Target: Trigger factor C-terminal domain-containing protein, from a marine sediment metagenome: MTLIVNGEKIEDSIIQQEAERLRPSYEQAFKDMDPKEREAQLLDWSRENVIERVLINQEAKKNDDPIPEAPRARPESSCESSAH
Starting binder, a nanobody, with each chain numbered straight through from its first residue: QVQLQESGGGLVQPGGSLRLSCAASGSGFRIVMAGWYRQAPGKQREQVATITFNGNTNYADSVKGRFTISRDNAKNTVYLQMNSLKPEDTAVYYCNAWTDDEDDGFSESWGQGTQVTVSS

Co-folded model of the target and the binder:
Amino acid sequence: MTLIVNGEKIEDSIIQQEAERLRPSYEQAFKDMDPKEREAQLLDWSRENVIERVLINQEAKKNDDPIPEAPRARPESSCESSAH
Amino acid sequence: QVQLQESGGGLVQPGGSLRLSCAASGSGFRIVMAGWYRQAPGKQREQVATITFNGNTNYADSVKGRFTISRDNAKNTVYLQMNSLKPEDTAVYYCNAWTDDEDDGFSESWGQGTQVTVSS
């Protein structure tokens, strides 16, 4: 299943890049967690971060200039499924 | 900067129940993992329960079956339901959260603590 955010396709490589950015801090923070669960949680959190960033950039495009970052997440419209 | 505020502590008889709340305030953050820790006088702080952003929980053996951690993401609030309380549960209970914040990145915050006393 491909991750799609309001019609914008997100490549798996983008999620993996985010995971590698977070990995040093995440593994230090959760060093007592089972490593297998920790890896799964890191990937899930990385996906959430990418979705949030994409949503913020999409909202910014309604103005003249993109806003490279935003302080808030909008998760309720962050993922679409083409189930029908 | 994330600030954590605990509430719900107090004096209760053995066998009683309390519900602790931890409200996270601030802007521009999301909670990755939260938990409750406790410290009795003269002892090291110990983990009681943790919950991740996707609902996975972990409990100390001493509280399994009696305590339940939960969260309300819409309110940025974490709860600890404590049932069947025993005198050995007497401690200051601290809320802890790991947050992801655009400005501060991945960081840990602690509340100031709330006293729970289980005594007849």
The structures and the effects on binding described here are all computed; none has been measured in an experiment.

What happens to the starting design, which is the current lead, with the edits tryptophan 98 to tyrosine and phenylalanine 106 to valine?

Prediction: predicted affinity is lower, so the lead stays. Both residues sit in the binder's CDR3 loop. In the lead, Trp98 packs against the target's Ala29 and Phe30, while Phe106 covers Ser25, Tyr26, Ala29 and Phe30. The variant has no reliable modelled placement. Both new side chains are smaller, which probably costs greasy contact, but the edits cannot be told apart.

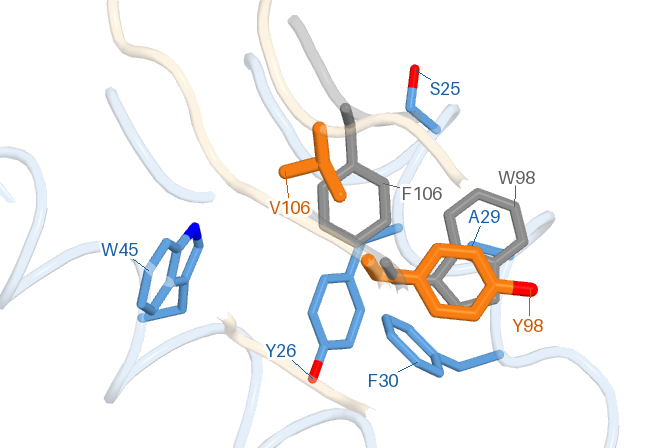
Tryptophan 98 to tyrosine and phenylalanine 106 to valine, laid onto the earlier pose near the target's Ser25, Tyr26, Ala29, Phe30 and Trp45; old side chains are gray, new ones orange and target residues blue. Dashes in these pictures mark polar contacts in a single prediction; the text goes by what most predictions agree on, which may be fewer bonds.

What do phenylalanine 29 to alanine, phenylalanine 53 to valine and phenylalanine 106 to asparagine do together?

Prediction: the variant comes out far behind the current lead, which is kept. Phe29, in CDR1, has no steady target contact to lose. Phe53, in CDR2, packs on the target's Asp44 and Trp45, and Phe106 rests on the patch around Tyr26 and Phe30. No dependable pose emerges for the variant. Losing two aromatic side chains from the interface, one of them to a polar residue, likely hurts, though the share of each edit is unknown.

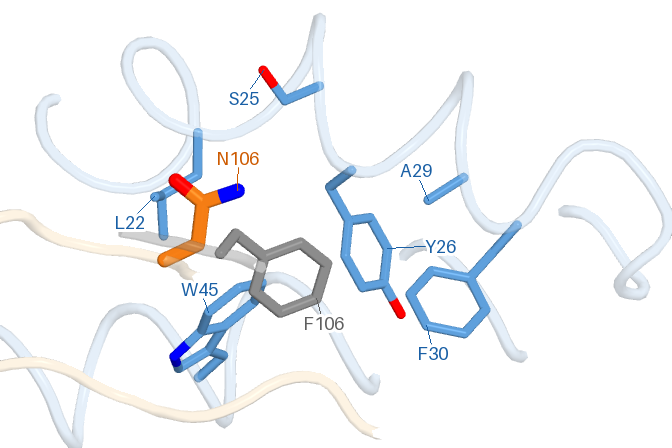
Phenylalanine 106 to asparagine, with the target's Leu22, Ser25, Tyr26, Ala29, Phe30 and Trp45.

How does the lead respond to methionine 33 to glutamine and threonine 52 to serine?

Prediction: predicted binding is about the same, and the lead is unchanged. Binder residue 33, in CDR1, packs on the target's Phe30 both before and after. In CDR2, Thr52 packs on the target's Gln41, whereas Ser52 hydrogen-bonds to it. The similar contacts fit the flat result: glutamine is long enough to keep touching Phe30, and serine keeps threonine's polar character.

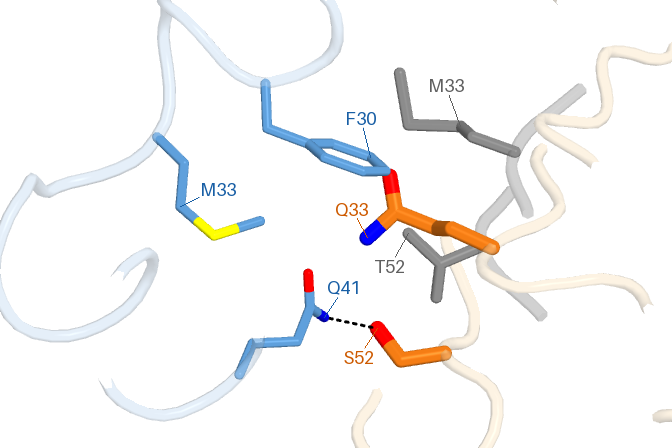
Methionine 33 to glutamine and threonine 52 to serine, with the target's Phe30, Met33 and Gln41.

What is the effect of threonine 52 to isoleucine, glutamate 102 to isoleucine and phenylalanine 106 to lysine?

Prediction: the predicted effect is negative, and the lead stays in place. Thr52 loses its modelled packing on the target's Gln41, and Phe106 its hold on Ser25, Tyr26, Ala29 and Phe30; Glu102, in CDR3, had no steady contact. The new side chains cannot be placed with confidence. A charged lysine probably suits the greasy patch under residue 106 poorly, but three edits share this result.

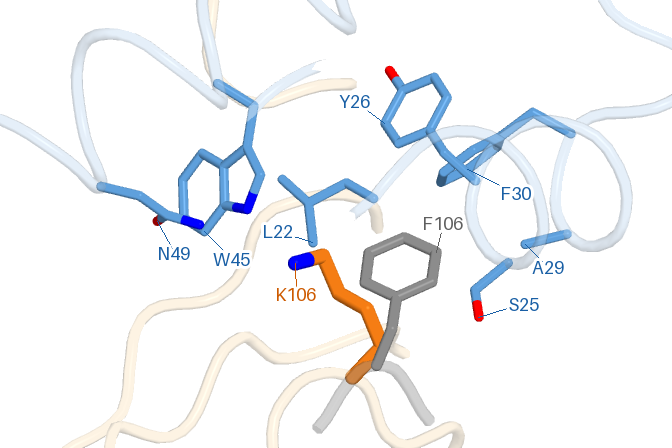
Phenylalanine 106 to lysine, laid onto the earlier pose, with the target's Leu22, Ser25, Tyr26, Ala29, Phe30, Trp45 and Asn49.

What does phenylalanine 53 to leucine do on its own?

Prediction: the modelled interaction gets weaker, so the lead is retained. Phe53 packs on the target's Asp44 and Trp45; for Leu53 the model gives no trustworthy position. Leucine is greasy but not aromatic, which may make it a poorer partner for the Trp45 ring.

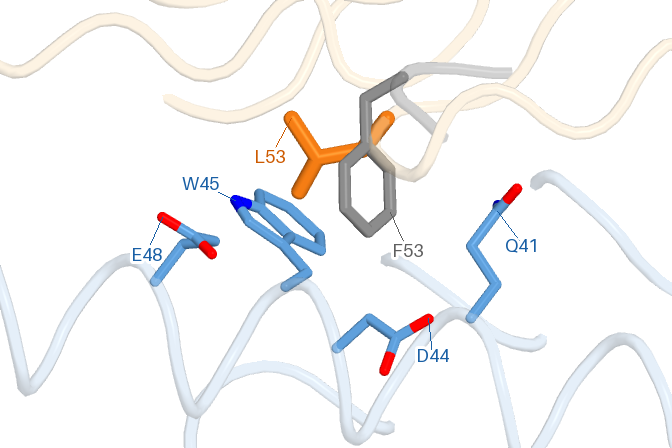
Phenylalanine 53 to leucine, with the target's Gln41, Asp44, Trp45 and Glu48.

And glutamate 102 to aspartate, also alone?

Prediction: predicted affinity is higher, and this variant becomes the current lead. The contacts do not explain why. Residue 102 has no steady target contact before or after, and the negative charge is kept on a shorter side chain.

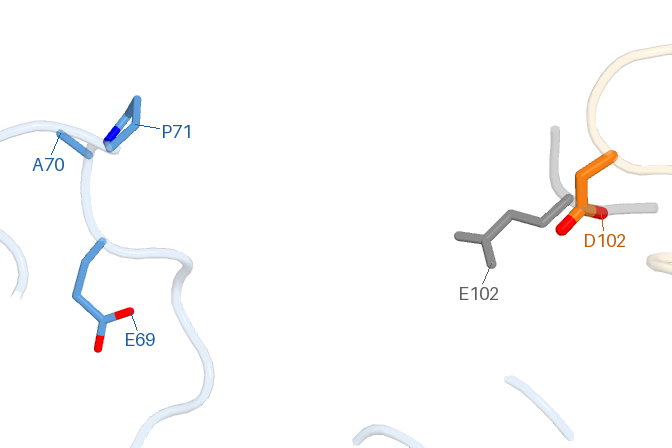
Glutamate 102 to aspartate, with the target's Glu69, Ala70 and Pro71.

With Asp102 now in the lead, what do methionine 33 to alanine, phenylalanine 53 to arginine and aspartate 100 to tryptophan do?

Prediction: predicted binding is much weaker, and the lead does not change. In the lead, the binder's Met33 packs on the target's Phe30 and Met33, Phe53 on Asp44, Trp45 and Glu48, and Asp100, in CDR3, hydrogen-bonds to Trp45. The variant has no well-defined pose. Alanine is small and tryptophan lacks aspartate's charge, so several contacts are probably lost at once; the blame cannot be divided.

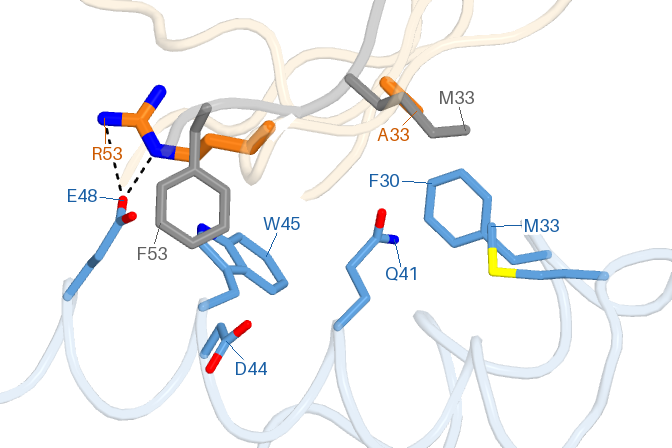
Phenylalanine 53 to arginine and methionine 33 to alanine, with the target's Phe30, Met33, Gln41, Asp44, Trp45 and Glu48.

How does the pair phenylalanine 53 to tyrosine and aspartate 100 to arginine fare?

Prediction: it falls far behind in the prediction, and the lead holds. Tyr53 keeps an aromatic ring and adds a hydroxyl group, while Arg100 reverses the charge of a residue that hydrogen-bonds to the target's Trp45. Neither is placed reliably. The charge reversal is a plausible cause, but this pairing does not isolate it.

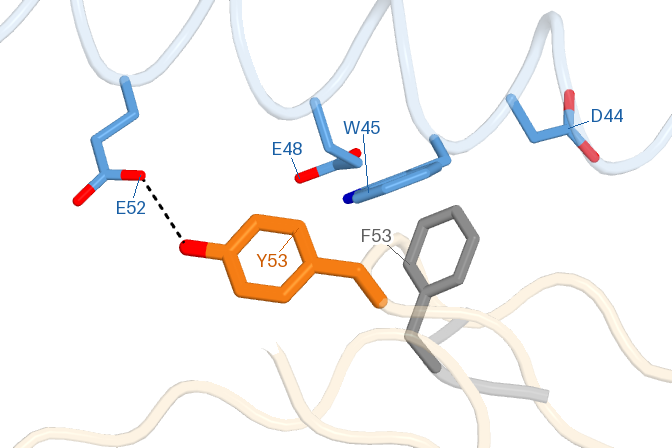
Phenylalanine 53 to tyrosine, with the target's Asp44, Trp45, Glu48 and Glu52.

What about aspartate 100 to glutamate with phenylalanine 106 to tyrosine?

Prediction: predicted affinity is far lower, and the lead stays. These look like mild edits: one keeps the charge, the other the ring. Yet the model finds no firm arrangement to replace Asp100's bond to the target's Trp45 or Phe106's packing on Leu22, Ser25, Tyr26 and Trp45. Glutamate's extra length or tyrosine's added polar group may fit badly; which matters more is open.

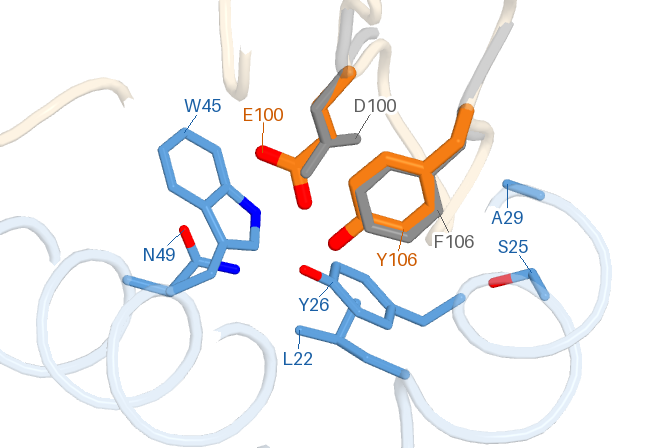
Phenylalanine 106 to tyrosine and aspartate 100 to glutamate, laid onto the earlier pose, with the target's Leu22, Ser25, Tyr26, Ala29, Trp45 and Asn49.

What follows from phenylalanine 53 to isoleucine, asparagine 54 to leucine and aspartate 100 to arginine?

Prediction: the predicted effect is strongly negative, so the lead is kept. Phe53 and Asp100 both contact the target's Trp45, and Asn54, in CDR2, only grazes Asp44. No confident placement replaces them. Greasy Leu54 offers nothing polar to acidic Asp44, which may add to the loss, but the three effects are mixed.

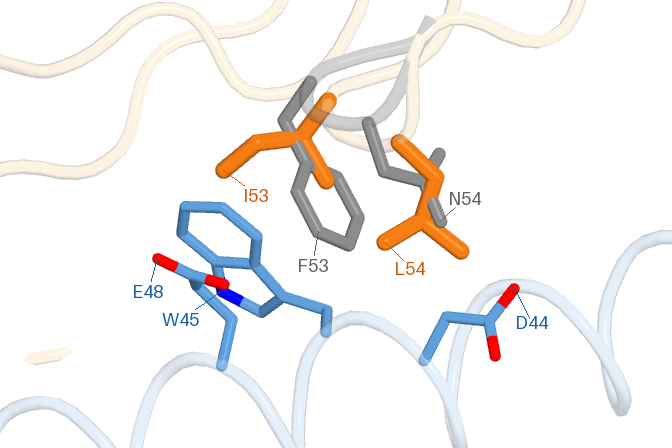
Phenylalanine 53 to isoleucine and asparagine 54 to leucine, laid onto the earlier pose, with the target's Asp44, Trp45 and Glu48.

How do methionine 33 to glutamine and tryptophan 98 to tyrosine perform as a pair?

Prediction: the variant comes out roughly level, and the lead is unchanged. Gln33 gives up the target's Phe30 but still packs on its Met33 and hydrogen-bonds to Glu37. Tyr98 trades Ala29 for Met33, keeps Phe30, and its side chain bonds to Met33's backbone. Val32, Thr52 and Phe53 also pick up packing on Gln41. New polar contacts probably offset the greasy ones lost.

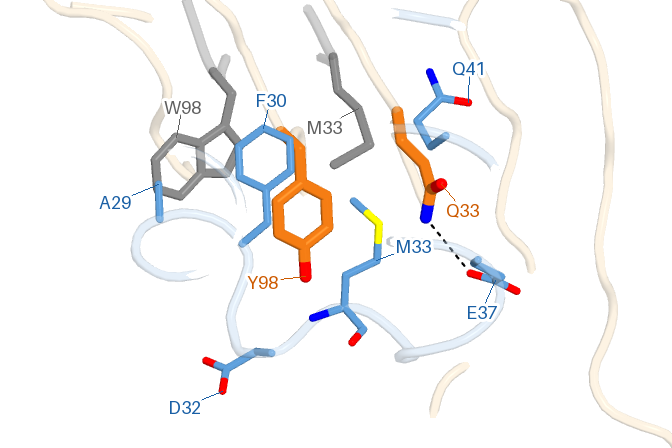
Methionine 33 to glutamine and tryptophan 98 to tyrosine, with the target's Ala29, Phe30, Asp32, Met33, Glu37 and Gln41.

What do valine 32 to isoleucine and tryptophan 98 to valine do together?

Prediction: the modelled interaction gets much stronger, and this variant is the new current lead. Val32, in CDR1, packs on the target's Phe30 and Trp45; Ile32 also reaches Tyr26 and Gln41. Val98 keeps Phe30 but drops Ala29, and Phe106 gains a backbone hydrogen bond to Ser25. Isoleucine's extra greasy bulk may help, though neither edit can be credited alone.

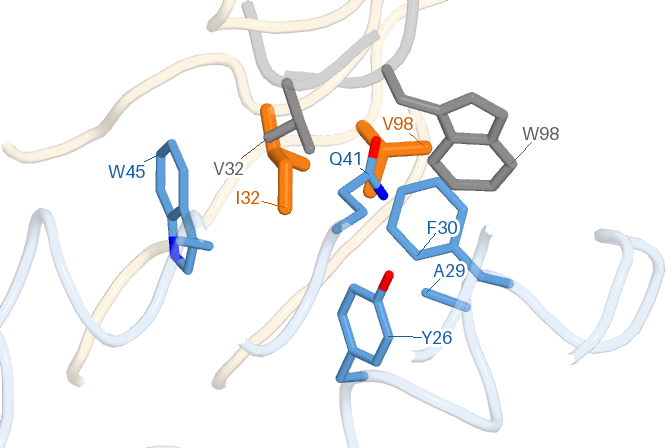
Valine 32 to isoleucine and tryptophan 98 to valine, with the target's Tyr26, Phe30, Ala29, Gln41 and Trp45.

Starting from that lead, what does isoleucine 32 to phenylalanine do?

Prediction: predicted binding is weaker, so Ile32 stays. Phe32 packs on the same target residues, Tyr26, Phe30, Gln41 and Trp45, but Asn54's hydrogen bond to Asp44 disappears. The bulkier ring may disturb the neighboring contacts; its own contacts do not account for the drop.

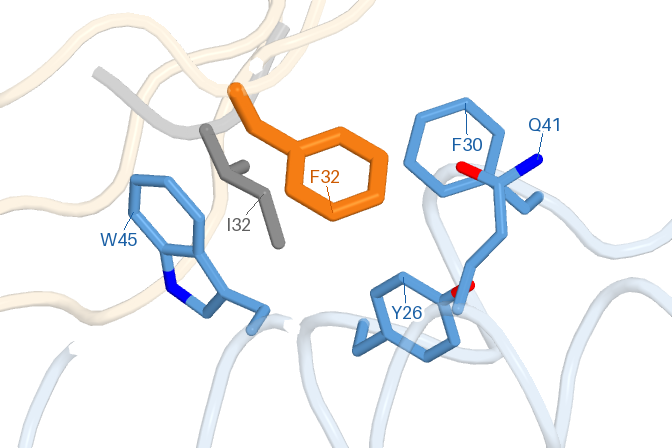
Isoleucine 32 to phenylalanine, with the target's Tyr26, Phe30, Gln41 and Trp45.

What is the result of asparagine 54 to arginine, aspartate 102 to glutamate and phenylalanine 106 to proline?

Prediction: the variant lands far behind, and the lead remains. Arg54 should suit the target's acidic Asp44 by charge, and Glu102 restores the starting residue. Phe106, however, packs on Leu22, Ser25, Tyr26 and Trp45, and proline is smaller and not aromatic. That loss may outweigh any gain from charge, but no pose is secure enough to show it.

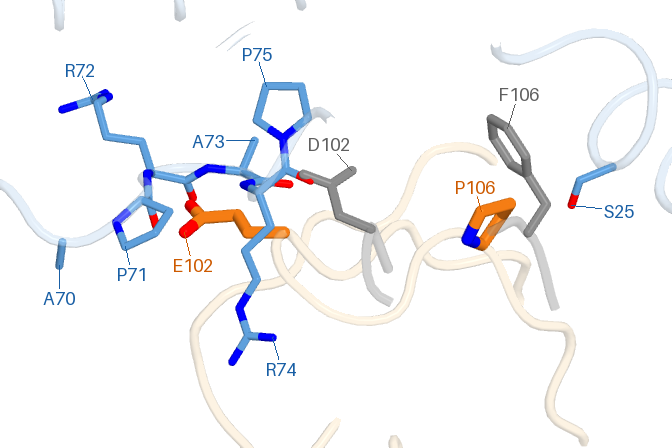
Phenylalanine 106 to proline and aspartate 102 to glutamate, laid onto the earlier pose, with the target's Ser25, Ala70, Pro71, Arg72, Ala73, Arg74 and Pro75.

What does asparagine 56 to lysine do?

Prediction: predicted affinity is essentially unchanged, and the lead is kept. Asn56, in CDR2, has no steady target contact, and Lys56 makes only a marginal one with Glu37. The charges are opposite, but so slight a contact probably adds little.

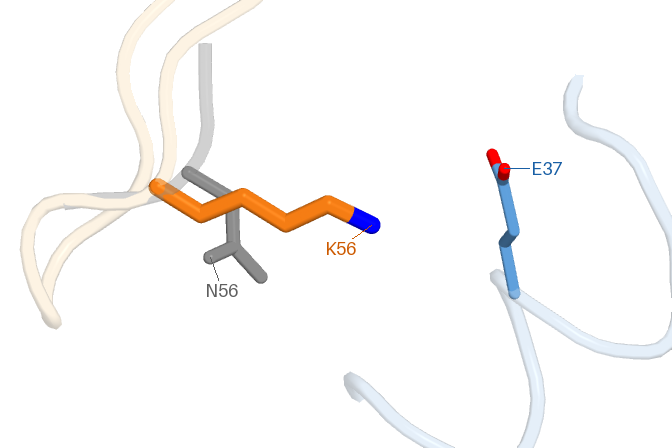
Asparagine 56 to lysine, with the target's Glu37.

What does phenylalanine 53 to leucine do in this newer lead?

Prediction: predicted binding is far weaker, and Phe53 is retained. Here Phe53 packs on the target's Asp44, Trp45 and Glu48, and Leu53 again finds no confident position. As before, the missing aromatic ring is a likely reason.

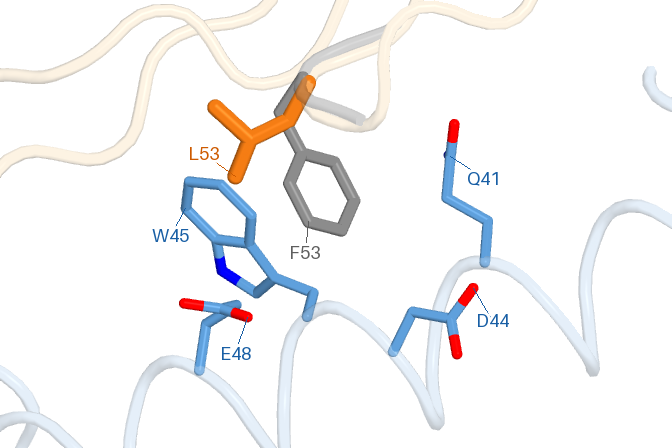
Phenylalanine 53 to leucine, laid onto the earlier pose, with the target's Gln41, Asp44, Trp45 and Glu48.

And phenylalanine 53 to tryptophan, which keeps an aromatic side chain?

Prediction: it comes out behind the lead, which does not change. Trp53 holds Asp44, Trp45 and Glu48 and adds Gln41, yet Asn54 loses its hydrogen bond to Asp44. Tryptophan's larger size may upset its neighbor, so more packing at one position need not mean a better interface.

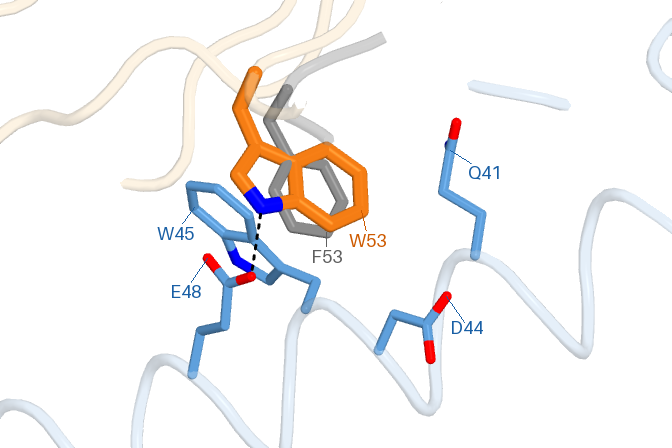
Phenylalanine 53 to tryptophan, with the target's Gln41, Asp44, Trp45 and Glu48.

What do methionine 33 to asparagine, asparagine 54 to lysine and phenylalanine 106 to valine do in combination?

Prediction: the predicted effect is positive, and this variant takes over as the current lead. Asn33 keeps the target's Phe30, loses its Met33 and gains a hydrogen bond to Gln41. Lys54 turns a hydrogen bond with Asp44 into a salt bridge. Val106 keeps Ser25 and Tyr26, including the backbone bond to Ser25, but gives up Leu22 and Trp45. Phe53 gains Gln41 and Asp100 gains a bond to Asn49, while Ile32 loses Tyr26 and Gln41. Opposite charges at Lys54 and Asp44 plausibly help, but no edit is isolated.

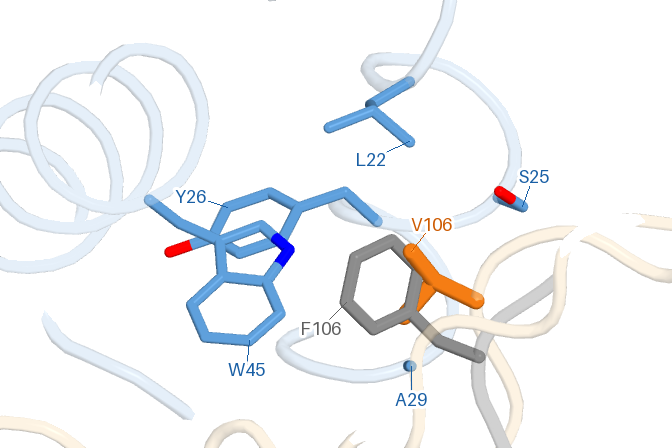
Phenylalanine 106 to valine, with the target's Leu22, Ser25, Tyr26, Ala29 and Trp45.

Which design is the best overall?

Prediction: this last variant, whose predicted affinity is far higher than the starting design's: QVQLQESGGGLVQPGGSLRLSCAASGSGFRIINAGWYRQAPGKQREQVATITFKGNTNYADSVKGRFTISRDNAKNTVYLQMNSLKPEDTAVYYCNAVTDDDDDGVSESWGQGTQVTVSS

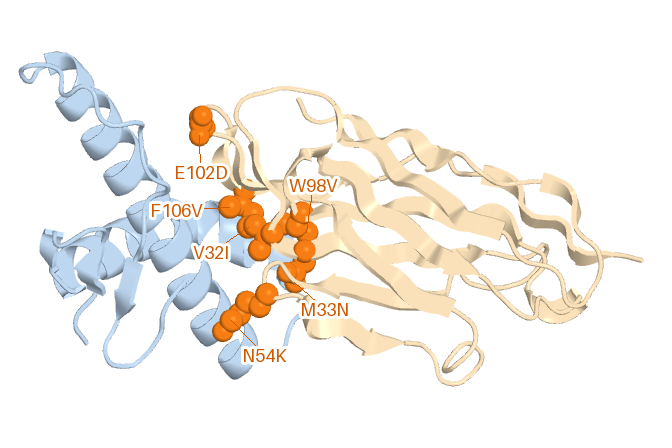
The whole final complex, with the target pale blue, the binder pale orange, and the side chains that differ from the start shown as orange spheres.

What does this target want from a binder?

Prediction: the computed results favor a greasy center with polar and charged contacts around it. At the center are the target's Phe30 and Trp45. Phe53 is the clearest anchor: leucine and tryptophan each do worse there alone, so the predictions favor an aromatic side chain no larger than phenylalanine. Tyrosine fails too, but only alongside another edit.

Position 32 favors isoleucine over phenylalanine. Position 98 accepts valine, and position 33 tolerates glutamine or asparagine, which can add polar contacts. At position 106, asparagine, lysine, tyrosine and proline all appear in losing combinations; valine appears in one losing and one winning combination, so its value seems to depend on its surroundings.

Around the center, Arg30 forms a salt bridge with the target's Glu52 and was never varied, so keeping it is prudent. Lys54 suits acidic Asp44, though its benefit is not isolated. Asp100 bonds to Trp45 and Asn49, and every variant that replaces it does far worse, always with other edits; it also sits near Glu18, a like charge that remains a possible weakness. Aspartate at 102 is favored for reasons the contacts do not show. Best avoided, on these predictions, are a smaller, non-aromatic residue at 53, a replacement for Asp100, and the assumption that more contact always brings a better predicted affinity.